Editing a nanobody against a Janibacter anti-sigma factor antagonist

The target is an anti-sigma factor antagonist from Janibacter: MALTISTSNSNGAVVVHCTGEIDVSTASQLRDAVQQVILGGSRSVAIDMTGVSFMDSTGLGVVVGRLKTLRREGGTLTIAATAERVRRVFEITGLDKVFVLYRDPADAARAAAETTG

The starting nanobody, numbered sequentially along its chain, is: EVQLVESGGGVVQPGGSLRLSCAASGFTSDAIFEYWYRQAAGIERELIASILDEDFTLYVDSVKGRFTISRDNSENTMYLQMNSLRAEDTGLYYCAKIPAGADLFGYSSLDEVAVWGQGTLVTVSS

A model of the two together, with the target as the first chain:
């Protein structure tokens, strides 16, 4: 089970690109990547899940934890997800009422920057 | 083996209060997402309150301001404080928990992925 993470700057936000599996064994990679973005001073963050192939509840809990941290700092976290299976995870858990989901990472980034600003 | 047991249901007059408890039995597990549902006669089970992380709570509009969901991790117990009860609050109340590590891609509904209790009956009558 592997997760690859890269970051980019887009439309005034930092985009955290996830490819692979977000679960108990990889969740710390995601947590640390987003934390480094926050420590670097960014408050507008989008998580790109368009490359995500698996998610368990532990991995999703990390995403929620990062949202909480950003909100405490006056920031914003948005989600980009294309596959219905990924979007369904948010619906099943009720997190679709918490996160705004976009299909395109560029749109998620733009929205995060506009909401923070 | 984890089992959930709801308690605290009963008969109460309109305007009254009840506190429901949801205790996990068997061995302790870290539940990340926890919920209260209710089911009135002839109606599908409906979500009423959620804890989606330690402090992240959500409520449906019909109970917002009247019900409070909370959790005591030291007792592995979740609560629903119900105030200002109304006749339409009558129903069977269920708790549900998604344990840590649950595969979220393998299922299409909460019914399939969560552990559910057996329910506790709340009757609000004059």
């Amino acid at each position: 089970m592997a997760l690859t993470i890269s970051t980019s700057n887009s439309n005034g936000a930092v985009v955290v690109h996830c490819t692979g599996e977000i679960d108990v064994s990889t969740a710390s990679q995601l947590r640390d990547a987003v934390q480094q973005v926050i420590l670097g001073g960014s408050r507008s963050v989008a998580i790109d899940m368009t490359g995500v192939s698996f998610m368990d509840s532990t991995g999703l809990g990390v995403v929620v934890g990062r949202l909480k941290t950003l909100r405490r700092e006056g920031g914003t976290l948005t989600i980009a997800a294309t596959a219905e299976r990924v979007r369904r995870v948010f619906e099943i858990t009720g997190l679709d009422k918490v996160f705004v989901l976009y299909r395109d990472p560029a749109d998620a980034a733009r929205a995060a920057a506009e909401t923070t600003g | 083996e984890v089992q959930l047991v709801e308690s605290g249901g009963g008969v109460v007059q309109p305007g009254g209060s009840l506190r429901l408890s949801c205790a996990a039995s068997g061995f302790t597990s870290d539940a990340i997402f926890e919920y209260w549902y209710r089911q009135a006669a002839g109606i599908e089970r409906e979500l009423i309150a959620s804890i989606l992380d330690e402090d992240f709570t959500l409520y449906v509009d019909s109970v917002k301001g009247r019900f409070t969901i909370s959790r005591d991790n030291s007792e592995n117990t979740m609560y629903l404080q119900m105030n200002s009860l109304r006749a339409e609050d009558t129903g069977l109340y269920y708790c549900a928990k998604i344990p840590a590590g649950a595969d979220l891609f393998g299922y299409s509904s909460l019914d399939e992925v969560a552990v559910w209790g057996q329910g506790t009956l709340v009757t609000v009558s004059s």

All structures and changes in binding described here are computed, not measured.

Round one puts histidine in place of the binder's Pro99 and aspartate in place of Phe105, both in CDR3. The variant is predicted to be far less able to bind. Phe105 lies against the target's Ser53, Phe54, Met55, Arg85, Val86 and Val89, whereas aspartate offers only a salt bridge to Arg85. His99 keeps the backbone hydrogen bond to target Ser57. Swapping a ring for a charge on a largely greasy patch is the likely cost, though the edits are not separated.

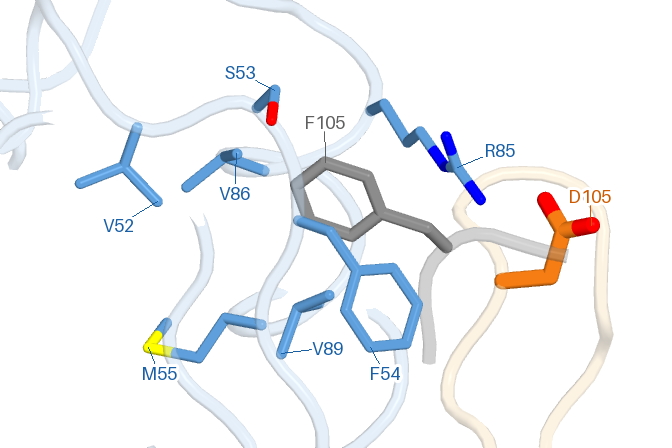
Aspartate in place of Phe105, with the old side chain gray, the new one orange and target residues, including Phe54, Met55 and Arg85, blue. These views use one predicted model apiece and draw its polar contacts as dashes; the text follows the consensus of the predictions, so the two can differ.

Round two tries isoleucine in place of Phe56, in CDR2. Modelling suggests better binding, and this becomes the current lead. The ring's contacts with target Val64, Leu67 and Arg71 give way to packing against Lys68, which also gains a backbone hydrogen bond with binder Asp53. The smaller side chain may let the loop settle around that lysine.

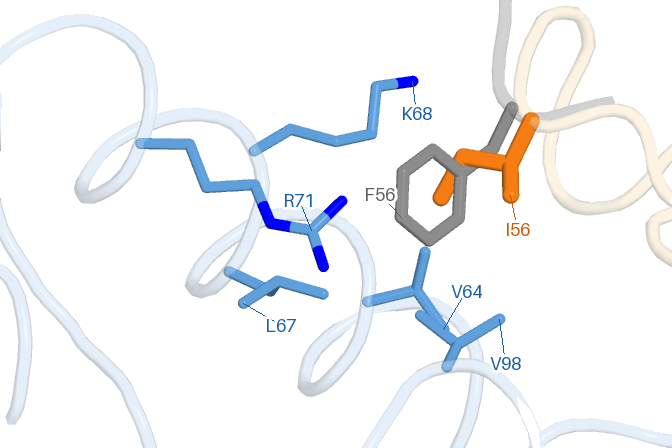
Isoleucine in place of Phe56, near target Val64, Leu67, Lys68 and Arg71.

Round three puts arginine in place of Ala100, in CDR3. The bottom line is poorer predicted binding. Alanine only grazes target Ser57 and Thr58. Arginine leans on Thr58, but binder Asp53 loses its contact with target Val64 and its backbone bond with Lys68, so the long side chain may shift the fit.

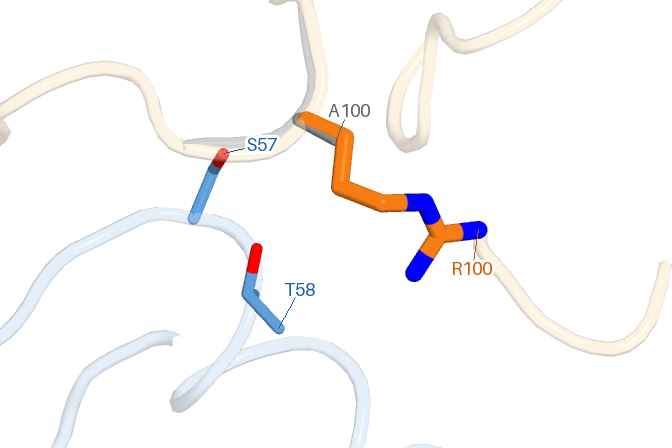
Arginine in place of Ala100, beside target Ser57 and Thr58.

In round four, phenylalanine in place of Pro99 is expected to leave the nanobody better able to bind. It joins Ile56 in the current lead. Either residue bonds to target Ser57 through its backbone, so direct contacts do not explain the gain. The effect may be indirect: binder Glu54 gains a salt bridge to target Lys68 and binder Val113 reaches target Ile92, although the Lys68 contacts gained in round two disappear.

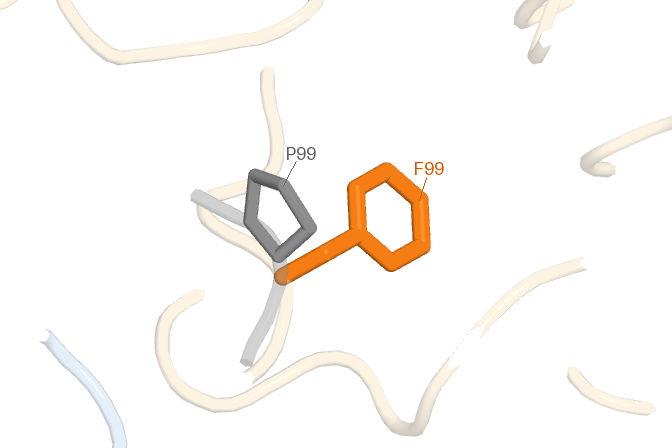
Phenylalanine in place of Pro99, with no target residue near enough to draw.

Round five tries isoleucine in place of Leu52, in CDR2, and the prediction suggests essentially unchanged binding. Isoleucine keeps the contact with target Leu95 and picks up Val64, which binder Phe33 lets go. It looks like an even hydrophobic trade, and Leu52 stays.

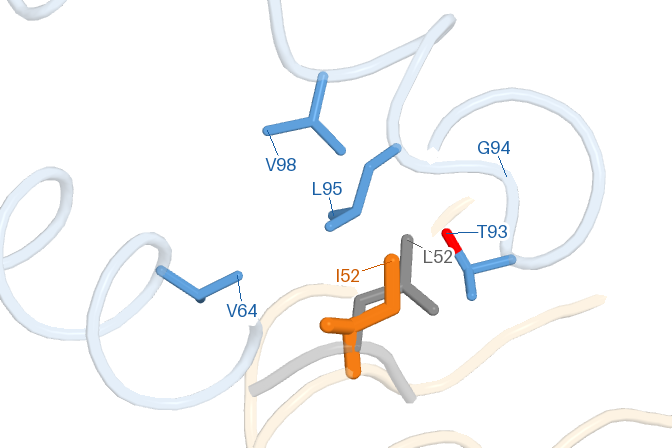
Isoleucine in place of Leu52, near target Val64 and Leu95.

For round six, isoleucine in place of Leu110 in CDR3, the computed verdict is little change in binding. Both side chains merely brush target Ile92, so their different branching probably matters little.

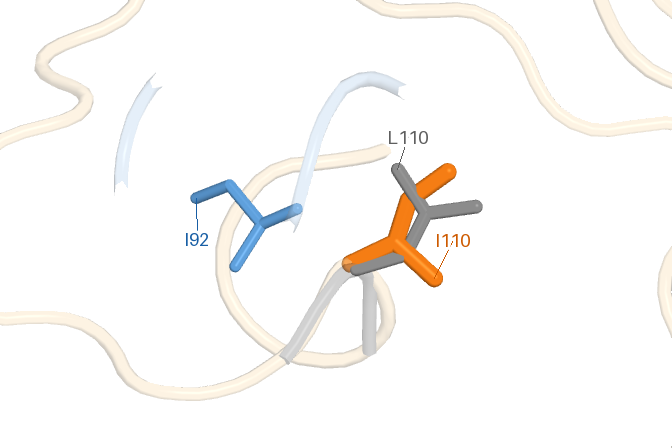
Isoleucine in place of Leu110, beside target Ile92.

In round seven, serine in place of Ala100 is predicted to leave the nanobody about as able to bind. Like alanine, serine hardly reaches target Ser57 and Thr58. This position seems to accept small residues more readily than arginine.

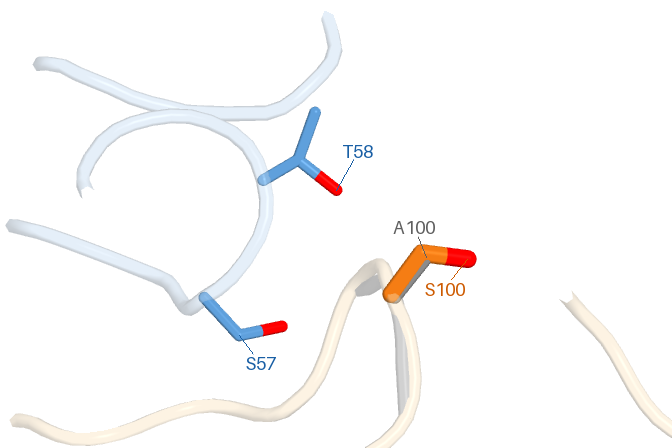
Serine in place of Ala100, beside target Ser57 and Thr58.

Round eight puts asparagine in place of Asp103, in CDR3. Modelling suggests much the same binding, and the current lead stands. These similarly shaped residues both rest against target Phe54, a contact that apparently needs no charge.

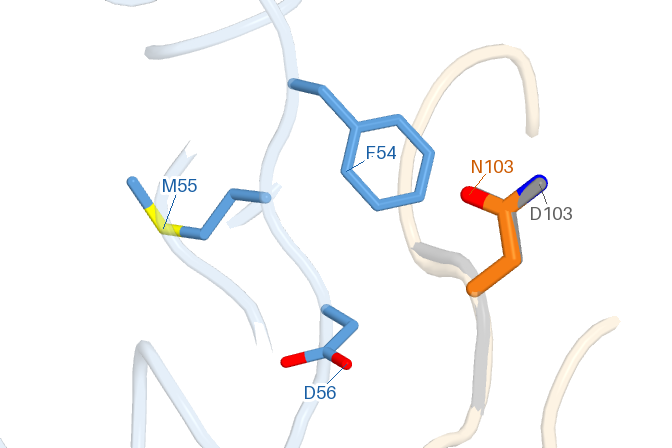
Asparagine in place of Asp103, near target Phe54, Met55 and Asp56.

Round nine tries arginine in place of Leu52, and the upshot is poorer predicted binding. Leucine sits against target Leu95, while arginine only skims Val64. The link from binder Glu54 to target Lys68 also goes. A charged group probably suits this hydrophobic surface badly.

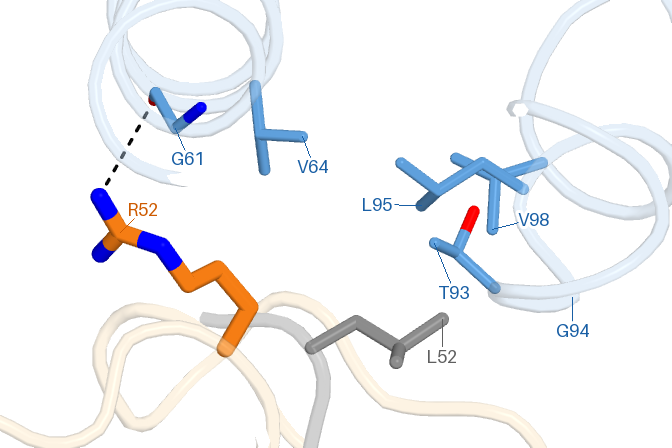
Arginine in place of Leu52, near target Val64, Leu95 and Val98.

Round ten combines isoleucine in place of Leu104 with tyrosine in place of Phe105. The variant is expected to be far less able to bind. Ile104 gains target Ile92 but gives up Asp56, Leu60 and a backbone hydrogen bond with Met55. Tyr105 bonds to the backbone of target Ser53 but loses Met55 and Val86. This patch seems sensitive to even modest changes in shape or polarity, though either edit could be responsible.

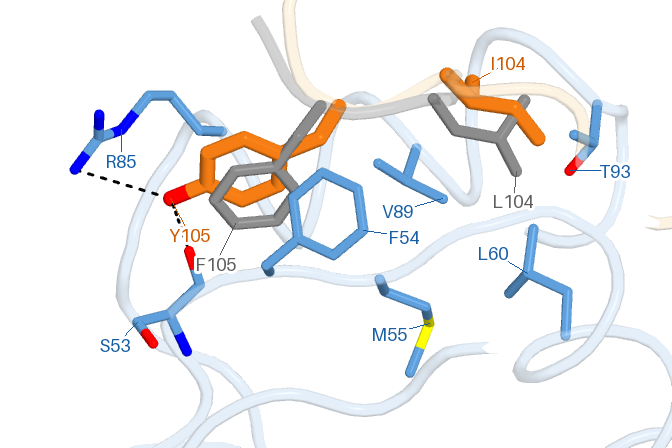
Isoleucine in place of Leu104 and tyrosine in place of Phe105, near target Ser53, Met55, Leu60 and Val89.

Round eleven puts phenylalanine in place of Leu58, in CDR2, and proline in place of Gly101, in CDR3. The calculation points to much poorer binding. Phe58 rests on target Lys97, which leucine only grazes. Gly101, however, makes backbone hydrogen bonds to target Ser57 and Thr58, and these vanish along with the bond from binder Phe99. Proline has no backbone hydrogen to donate, making it the likelier culprit, though it is not tested alone.

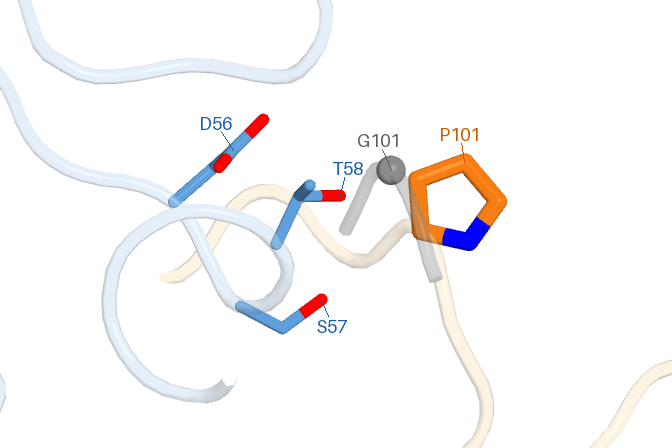
Proline in place of Gly101, beside target Asp56, Ser57 and Thr58.

Round twelve tries methionine in place of Tyr35, in CDR1. The bottom line is far weaker predicted binding. Tyrosine presses against target Thr93 and hydrogen bonds to its backbone, while methionine lacks the hydroxyl and scarcely makes contact. Binder Asp53 also loses its salt bridge to target Lys68, suggesting that the tyrosine helps position the wider interface.

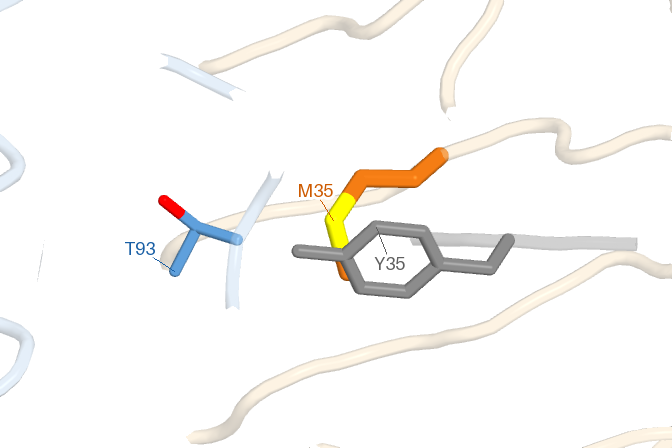
Methionine in place of Tyr35, beside target Thr93.

In round thirteen, tyrosine in place of Ser108, in CDR3, is predicted to leave binding about as it is. Serine lightly touches target Arg88 and Ile92, and tyrosine lies against Arg88. The added contact, perhaps too peripheral to matter, is not carried forward.

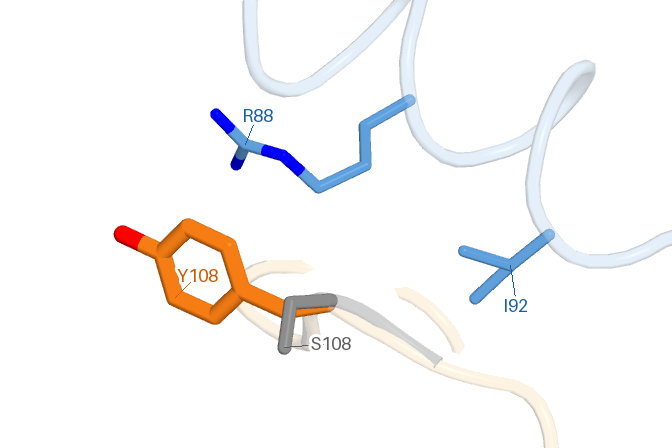
Tyrosine in place of Ser108, near target Arg88 and Ile92.

Round fourteen pairs methionine in place of Tyr35 with valine in place of Ser109, in CDR3. Modelling suggests far poorer binding. Neither new residue holds a steady contact, so tyrosine's bond to target Thr93 and serine's faint touch on Ile92 are gone. Round twelve shows that the methionine alone can account for a large drop.

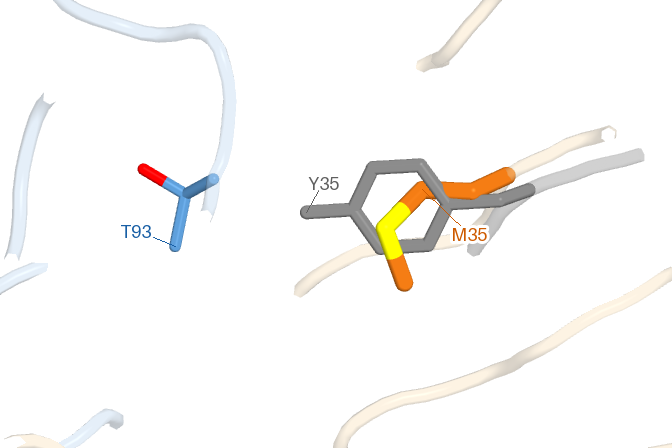
Methionine in place of Tyr35, with target Thr93.

Round fifteen puts phenylalanine in place of Leu52 and asparagine in place of Asp103. The computed verdict is improved binding, and both edits enter the current lead. Phe52 keeps target Leu95 and extends to Gly94 and Val98, while Asn103 stays against target Phe54. Since asparagine alone changes little, the ring's broader hydrophobic contact probably supplies the gain. It comes even though binder Leu104 loses its backbone bond with target Met55.

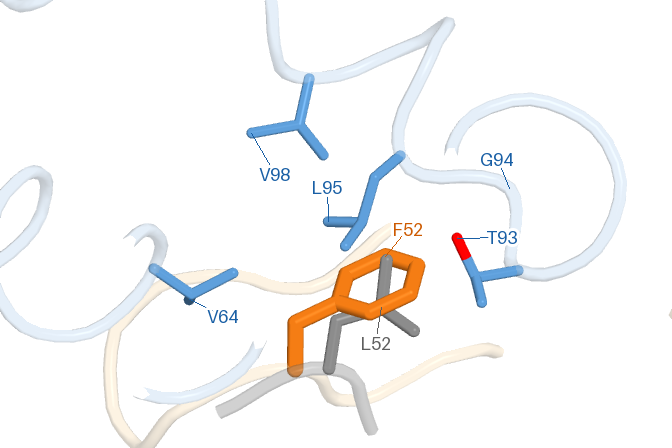
Phenylalanine in place of Leu52, near target Gly94, Leu95 and Val98.

The best design overall carries Phe52, Ile56, Phe99 and Asn103. It has a confidently modelled interface and is predicted to bind far better than the start: EVQLVESGGGVVQPGGSLRLSCAASGFTSDAIFEYWYRQAAGIERELIASIFDEDITLYVDSVKGRFTISRDNSENTMYLQMNSLRAEDTGLYYCAKIFAGANLFGYSSLDEVAVWGQGTLVTVSS

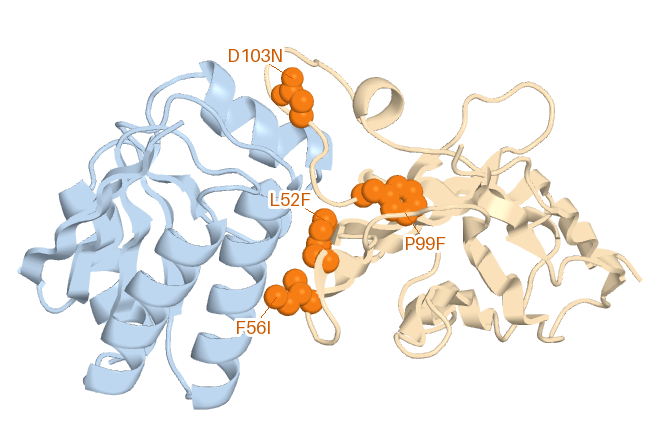
The final complex, with the target pale blue, the binder pale orange and the side chains that differ from the start as orange spheres.

Against this target, the predictions favor well-fitted hydrophobic side chains: binder Phe105 on the target patch around Met55 and Val89, binder Leu104 beside it, and an aromatic ring at binder position 52 over target Leu95 and Val98. Along the target helix bearing Lys68 and Arg72, they prefer isoleucine to phenylalanine at binder position 56, with the acidic residues at 53 to 55 supplying salt bridges. They also prefer phenylalanine to proline at binder position 99, for less clear reasons.

The polar anchors they favor keeping are binder Tyr35, bonded to target Thr93, and the backbone around binder Gly101, bonded to target Ser57 and Thr58. Binder positions 103, 108 and 110 tolerate the edits tried. The predictions argue against arginine at 52 or 100 and methionine at 35 and, on the less certain evidence of paired edits, against proline at 101 or disturbing Leu104 and Phe105.